# Editing a minibinder against Actinocatenispora TsaB

The target is TsaB from Actinocatenispora, the type 1 dimerization subunit of the tRNA (adenosine(37)-N6)-threonylcarbamoyltransferase complex.

Target sequence: MLVLGVDTATAAVTAVFAEVTDDGVRELATEVTVAGQAHGERLAPAIETVLTATGHAPADLSAVVAGTGPGPFTGLRVGLVTATALGQTLAIPTYDVCTLDALGAVAGPGRVLVATDARRKEIYWASYLDGVRQTEPAVAKPAEVAAGLAVDRAVGDGAAKYAEVLGVPVADEPRYPVGTALVALAADRIRAGAPTETLVPRYLRRPDVTPAAAPKPVSTR

Starting binder: MRVFEISEIRIGGDAVVKIFRDEDGNIYIKIMDKNNVAYVRVNPEDGSLTMRVPEDVDDELREIILTIFRLFKILLKERRRRRR

Modelled complex:
Amino acid sequence: MLVLGVDTATAAVTAVFAEVTDDGVRELATEVTVAGQAHGERLAPAIETVLTATGHAPADLSAVVAGTGPGPFTGLRVGLVTATALGQTLAIPTYDVCTLDALGAVAGPGRVLVATDARRKEIYWASYLDGVRQTEPAVAKPAEVAAGLAVDRAVGDGAAKYAEVLGVPVADEPRYPVGTALVALAADRIRAGAPTETLVPRYLRRPDVTPAAAPKPVSTR
Amino acid sequence: MRVFEISEIRIGGDAVVKIFRDEDGNIYIKIMDKNNVAYVRVNPEDGSLTMRVPEDVDDELREIILTIFRLFKILLKERRRRRR
């Protein structure tokens, strides 16, 4: 089964084209591009790159997998709307994957903090044991996370950014969601032909919209 | 003209995305923000693709519509727009 995976919940655009077999997931092509504020401009070319690298047509896709966050509103919604529109237009299922799991599941053995940059001196985070998430995804200041957490190391771009405050070794990888991990986390649902899922965004920082309006992210054009 | 709502996605603030299908197989990806409606319309069978983006829609929502339009322009080019 041929599967497209996308995630725009971090500073990177992650796209993957993979084959789900009975026993595993085979990466056919992947693209990870640090987009900054340009997720929309980067996503469609990234998808084109991974599909054309293999000579397959979009009609060959059996499913779409999307990272649903947590992540900043601006990037997250680009990927979710795009994945939903693809699934509806191609008449194929879409599957939800937690963005942090696409780092944590491949971060290796032991106790690991996954932290992605949430801007405003905060991180999106969860802790993992041997690739299995132990806490609900949350947003907090790095010092608050560090005070209550016992892990061997950290991964993710938020961990790299706040390494000194977190006070644990930070691994070089994964820095961003791993495309093959996105697909692998949905593989049982894909093999089973599970019903399409509504892609529910993990908006962890919505209550503080100011009365004057939420600040707009700056688009690069 | 009869349409069927397929999906709804809340994308922050008052903005929502709704996806509709009509009786002719056209699919609309609509972003609604207060009084503004922006959309992409695609027909996967005949390869038609259009969009509408009012000038006063938020830049972020405009970017989403443009991304969807660019993607389907790429995907429909692969199909050669029409069958024999």

All structures and effects on binding here are computed predictions, not measurements.

## Round 1: serine 7 to threonine

Predicted binding with this edit holds. Ser7, on the binder's first strand, only grazes the target's Thr84 and Gln88, and threonine grazes just Thr84. An extra methyl group probably matters little at so marginal a contact. The starting design remains the incumbent, the best design so far.

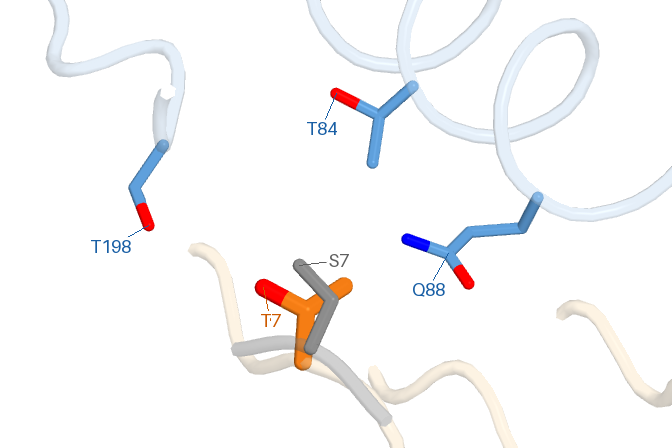
Serine 7 to threonine near target Thr84 and Gln88, with the old side chain gray, the new one orange and target residues blue. These views use one predicted model apiece and draw its polar contacts as dashes; the description keeps to bonds found in a majority of the models.

## Round 2: leucine 71 to phenylalanine

For this variant, predicted affinity falls relative to the incumbent. Leu71, on the binder's helix, packs against the target's Ile47 and Leu86. Phenylalanine reaches both, but the pose shifts: binder Arg70 gains target Ala44 and Pro45, while binder Phe72 loses target Ala85. The ring suits this hydrophobic patch chemically, so its bulk may be the trouble. Leucine stays.

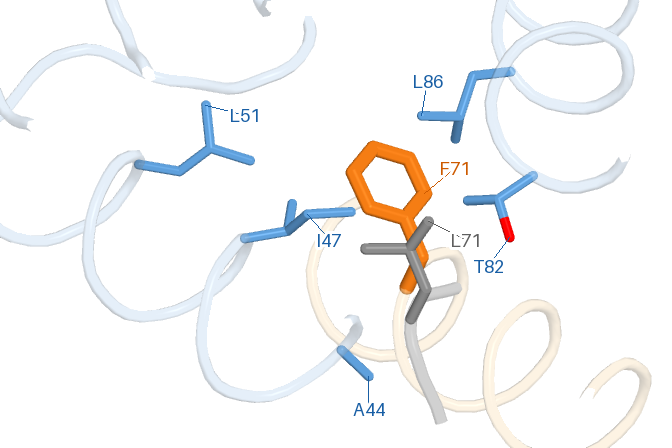
Leucine 71 to phenylalanine, with target residues including Ile47 and Leu86.

## Round 3: phenylalanine 72 to proline

With this edit, modelled binding appears greatly diminished. Phe72 lies against the target's Ala85, Leu86 and Thr89, whereas the proline variant cannot be placed reliably on the target. Proline lacks the backbone NH needed for helical hydrogen bonding, so it probably distorts the binder's helix. The edit is dropped.

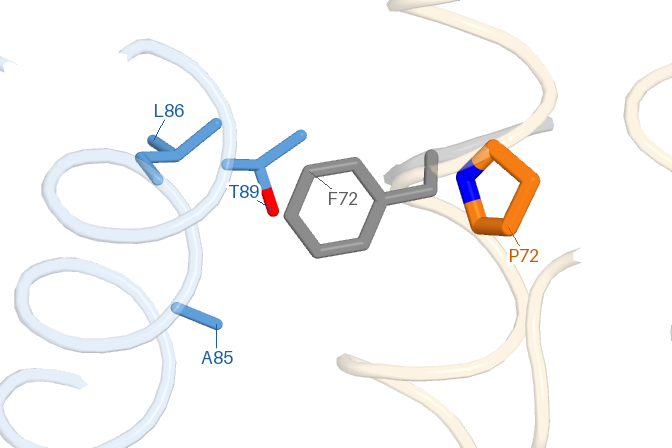
Phenylalanine 72 to proline, with target Ala85, Leu86 and Thr89.

## Round 4: isoleucine 64 to leucine and threonine 67 to valine

Predicted binding with this pair worsens. On the binder's helix, Ile64 packs against the target's Arg77, Val78 and Val81, and leucine loses Val78. Valine at 67 picks up Val78 and still touches target Gly40, but has no hydroxyl to continue threonine's hydrogen bond to the Gly40 backbone.

The pose shifts, and binder Arg70 takes over that bond, while other packing is lost, including binder Leu71 against target Ile47. Either edit could be responsible, and neither is kept.

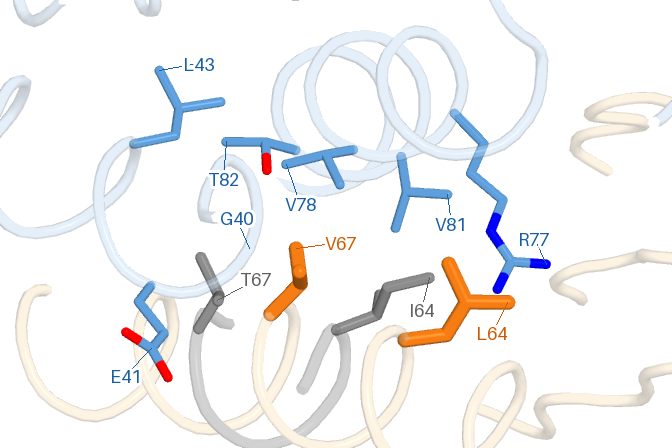
Isoleucine 64 to leucine and threonine 67 to valine, with target residues including Gly40, Arg77, Val78 and Val81.

## Round 5: proline 44 to alanine

For the alanine variant, computed affinity falls. Pro44 sits in a binder loop and rests on the target's Thr89, while alanine makes no lasting contact. Binder Phe72 also loses target Leu86, and gains such as a salt bridge from binder Asp58 to target Arg77 apparently do not compensate. Proline may help by stiffening the loop, and it stays.

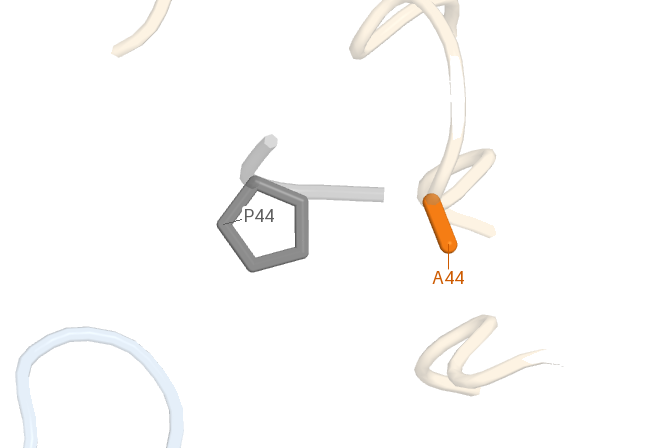
Proline 44 to alanine, with the old binder overlaid on the new pose and no target residue near enough to draw.

## Round 6: isoleucine 6 to valine and phenylalanine 72 to leucine

With these edits, predicted binding appears enhanced. Valine on the binder's first strand keeps isoleucine's contact with the target's Gln88. Leu72 keeps target Thr89 but gives up Ala85 and Leu86. Elsewhere, binder Arg21 gains hydrogen bonds to the side chain and backbone of Gln88, and binder Thr67 meets target Ala44, while binder Glu60 loses target Thr74.

Smaller side chains may let the binder settle more comfortably, and leucine, unlike proline, suits a helix. Neither edit can be credited alone, and both enter the new incumbent.

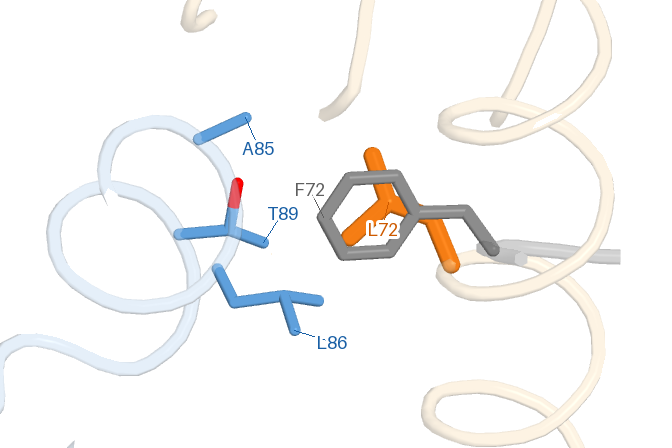
Phenylalanine 72 to leucine, with target Ala85, Leu86 and Thr89.

## Round 7: isoleucine 64 to tyrosine

Modelled binding with tyrosine worsens. It keeps isoleucine's packing on the target's Arg77 and Val78 and adds a hydrogen bond to Arg77, but loses Val81. Binder Glu63 also moves away from the like charge of target Glu41. A close hydrophobic fit seems to be worth more than these polar gains, and Ile64 stays.

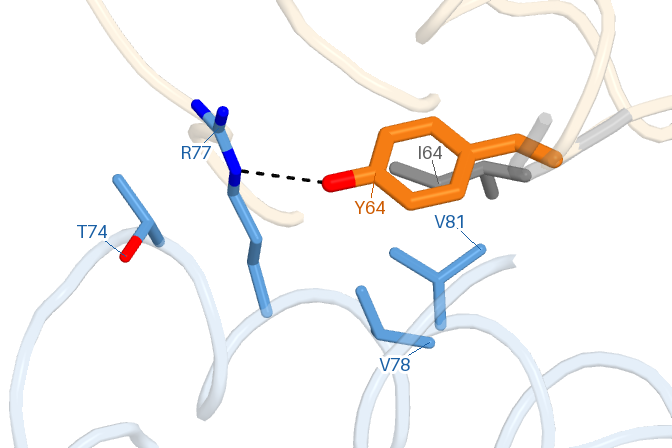
Isoleucine 64 to tyrosine, with target Thr74, Arg77, Val78 and Val81.

## Round 8: arginine 21 to asparagine and arginine 70 to leucine

For this variant, predicted affinity falls sharply. Arg21, on the binder's second strand, hydrogen bonds to the target's Gln88, which the shorter asparagine no longer holds. Arg70, on the binder's helix, lies across target Ala44 and Pro45 and forms a salt bridge with Glu48. Leucine merely brushes Ala44.

Binder Ser7 gains a hydrogen bond to Gln88, but binder Val6 and Pro44 lose their packing. Removing long polar links at separate sites plausibly explains the drop, though their shares are unknown. Both arginines stay.

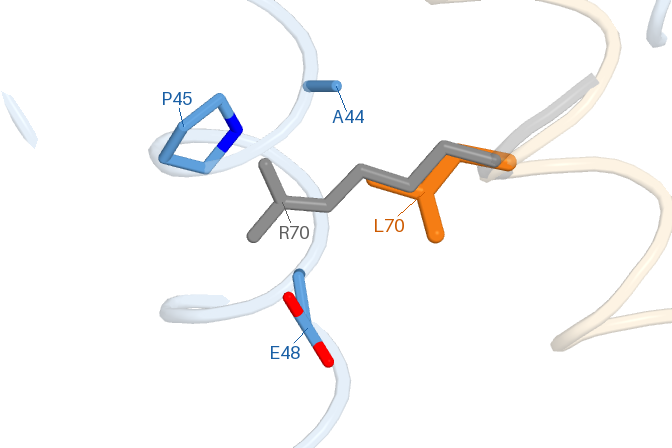
Arginine 70 to leucine, with target Ala44, Pro45 and Glu48.

## Round 9: isoleucine 74 to phenylalanine

With this edit, computed binding appears enhanced. Ile74, on the binder's helix, packs only against the target's Glu48. Phenylalanine keeps that contact and extends to Leu51 and Thr52 along the same target helix. The ring likely covers nonpolar surface that isoleucine cannot reach, outweighing binder Thr67's lost contact with target Ala44. Phe74 joins the incumbent.

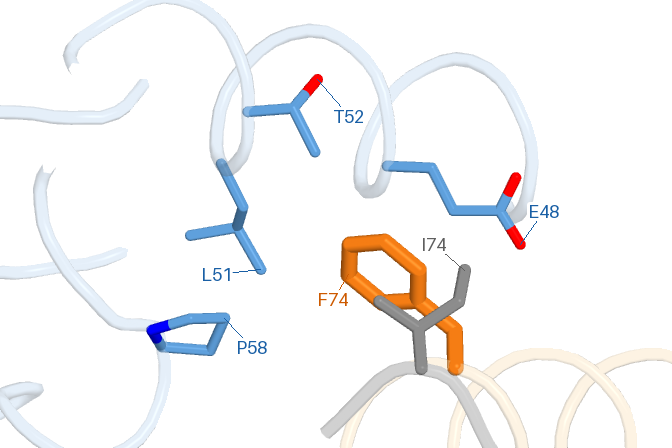
Isoleucine 74 to phenylalanine, with target Glu48, Leu51, Thr52 and Pro58.

## Round 10: leucine 49 to isoleucine and threonine 67 to serine

Predicted binding with this pair worsens. Binder position 49, on a strand, has no stable target contact with either residue. Ser67 preserves the hydrogen bond to the target's Gly40 backbone, yet binder Arg70 loses its packing on target Ala44 and Pro45. Threonine's methyl group may help seat the helix, or the edit at 49 may disturb the binder's own packing. Both edits are dropped.

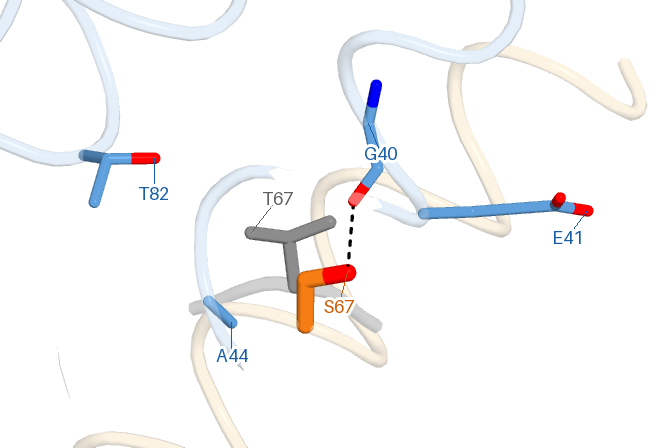
Threonine 67 to serine, with target Gly40, Glu41, Ala44 and Thr82.

## Round 11: valine 37 to leucine

For the leucine variant, expected affinity stays level. Neither side chain at this binder strand position touches the target consistently, so the extra carbon presumably has little to act on. The incumbent stands.

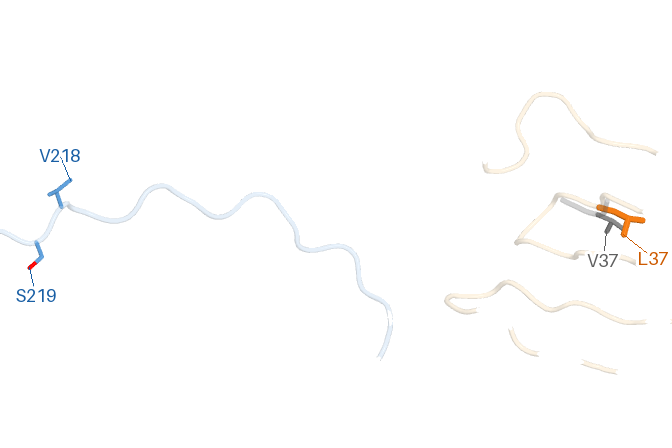
Valine 37 to leucine, with target Val218 and Ser219.

## Round 12: isoleucine 64 to phenylalanine

With this edit, modelled binding appears diminished. Phenylalanine keeps the target's Val78 and Val81 but loses isoleucine's packing on Arg77. A distant new salt bridge, from binder Arg82 to target Asp60, does not rescue it. Since tyrosine retains Arg77 and also fares worse, overall shape seems more important than any single contact. Ile64 stays.

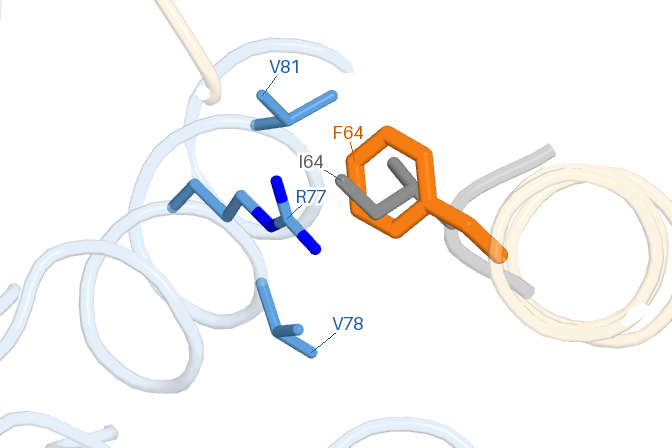
Isoleucine 64 to phenylalanine, with target Arg77, Val78 and Val81.

## Round 13: isoleucine 27 to valine and glutamate 63 to threonine

Predicted binding with these edits holds. On the binder's third strand, either residue at 27 only skims the target's Gln88 and Thr89. On the helix, Thr63 still packs on target Gly40, but sheds both glutamate's hydrogen bond to the backbone of target Glu41 and its repulsion with that residue's charge. Those changes may cancel. Binder Leu75 also loses target Leu90. Neither edit is carried forward.

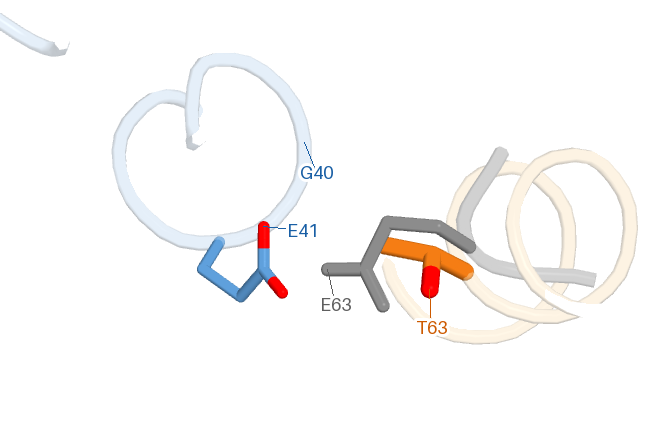
Glutamate 63 to threonine, with target Gly40 and Glu41.

## Round 14: lysine 30 to histidine and arginine 82 to isoleucine

For this variant, computed affinity stays level. Binder strand position 30 has no regular target contact before or after. Arg82, near the end of the binder's helix, packs on the target's Ala57 and hydrogen bonds to the backbone of Gly55 in the same loop. Isoleucine keeps only the packing, suggesting that the bond adds little. The incumbent is unchanged.

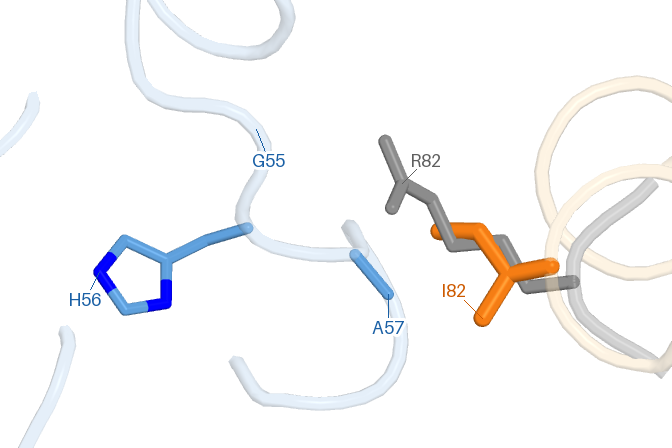
Arginine 82 to isoleucine, with target Gly55, His56 and Ala57.

## Round 15: arginine 82 to glutamate

With the charge reversed, predicted binding appears unaffected. Like isoleucine, glutamate rests on the target's Ala57 without the bond to Gly55. Positive, neutral and negative residues fare alike, so charge probably counts for little at this edge. Arg82 stays.

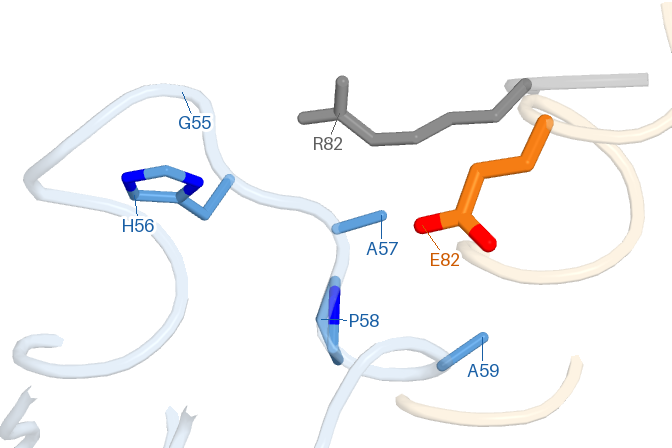
Arginine 82 to glutamate, with the target loop from Gly55 to Ala59.

## Round 16: isoleucine 64 to tryptophan

Modelled binding with tryptophan worsens. It packs on the target's Arg77 and Val78 but loses Val81. Each replacement tried at binder position 64 misses part of the patch that isoleucine covers, suggesting that its compact, beta-branched shape fits best. The edit is dropped.

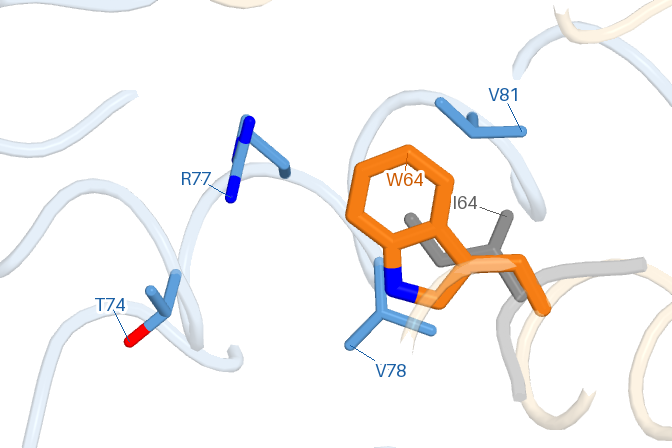
Isoleucine 64 to tryptophan, with target Thr74, Arg77, Val78 and Val81.

## The resulting design

The best design overall is the round 9 incumbent, carrying isoleucine 6 to valine, phenylalanine 72 to leucine and isoleucine 74 to phenylalanine. Its interface is confidently modelled, and its predicted binding is far better than that of the starting design.

Final binder: MRVFEVSEIRIGGDAVVKIFRDEDGNIYIKIMDKNNVAYVRVNPEDGSLTMRVPEDVDDELREIILTIFRLLKFLLKERRRRRR

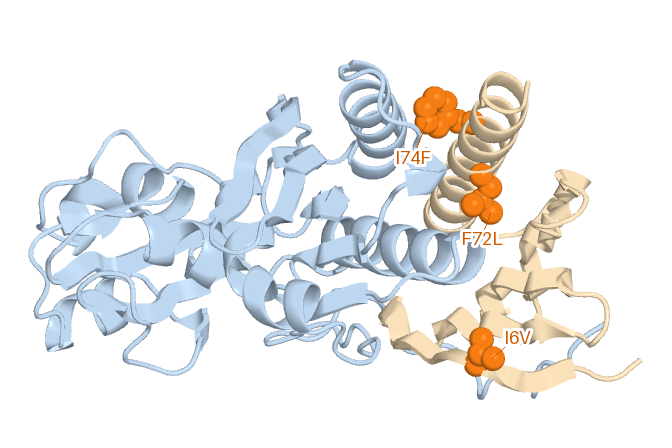
The final complex, with the target pale blue, the binder pale orange and side chains that differ from the start as orange spheres.

## What this target wants from a binder

The predictions favor mid-sized aliphatic side chains at the center of the interface: binder Ile64 on target Arg77, Val78 and Val81, Leu71 on Ala44 and Ile47, and Leu72 on Thr89, the last adopted together with Val6. A ring is favored at binder position 74, where it can reach target Leu51 and Thr52. Binder Ile9, Ile11, Val17, Ile19, Ile29, Val42, Ile68 and Leu75 supply further hydrophobic packing, though they are untested.

Around that core, the models favor long polar links from binder Arg21 to target Gln88 and from binder Arg70 to target Glu48, along with binder Thr67 against the target's Gly40 backbone. The evidence for these comes from paired edits. Binder Glu60 adds an untested salt bridge to target Arg77, and proline is preferred to alanine in the binder loop at 44.

The predictions argue against aromatics at binder positions 64 and 71, proline in the helix at 72, and removing Arg21 and Arg70 together. Binder positions 7, 27, 30, 37, 63 and 82 tolerate the edits tried, with no predicted gain.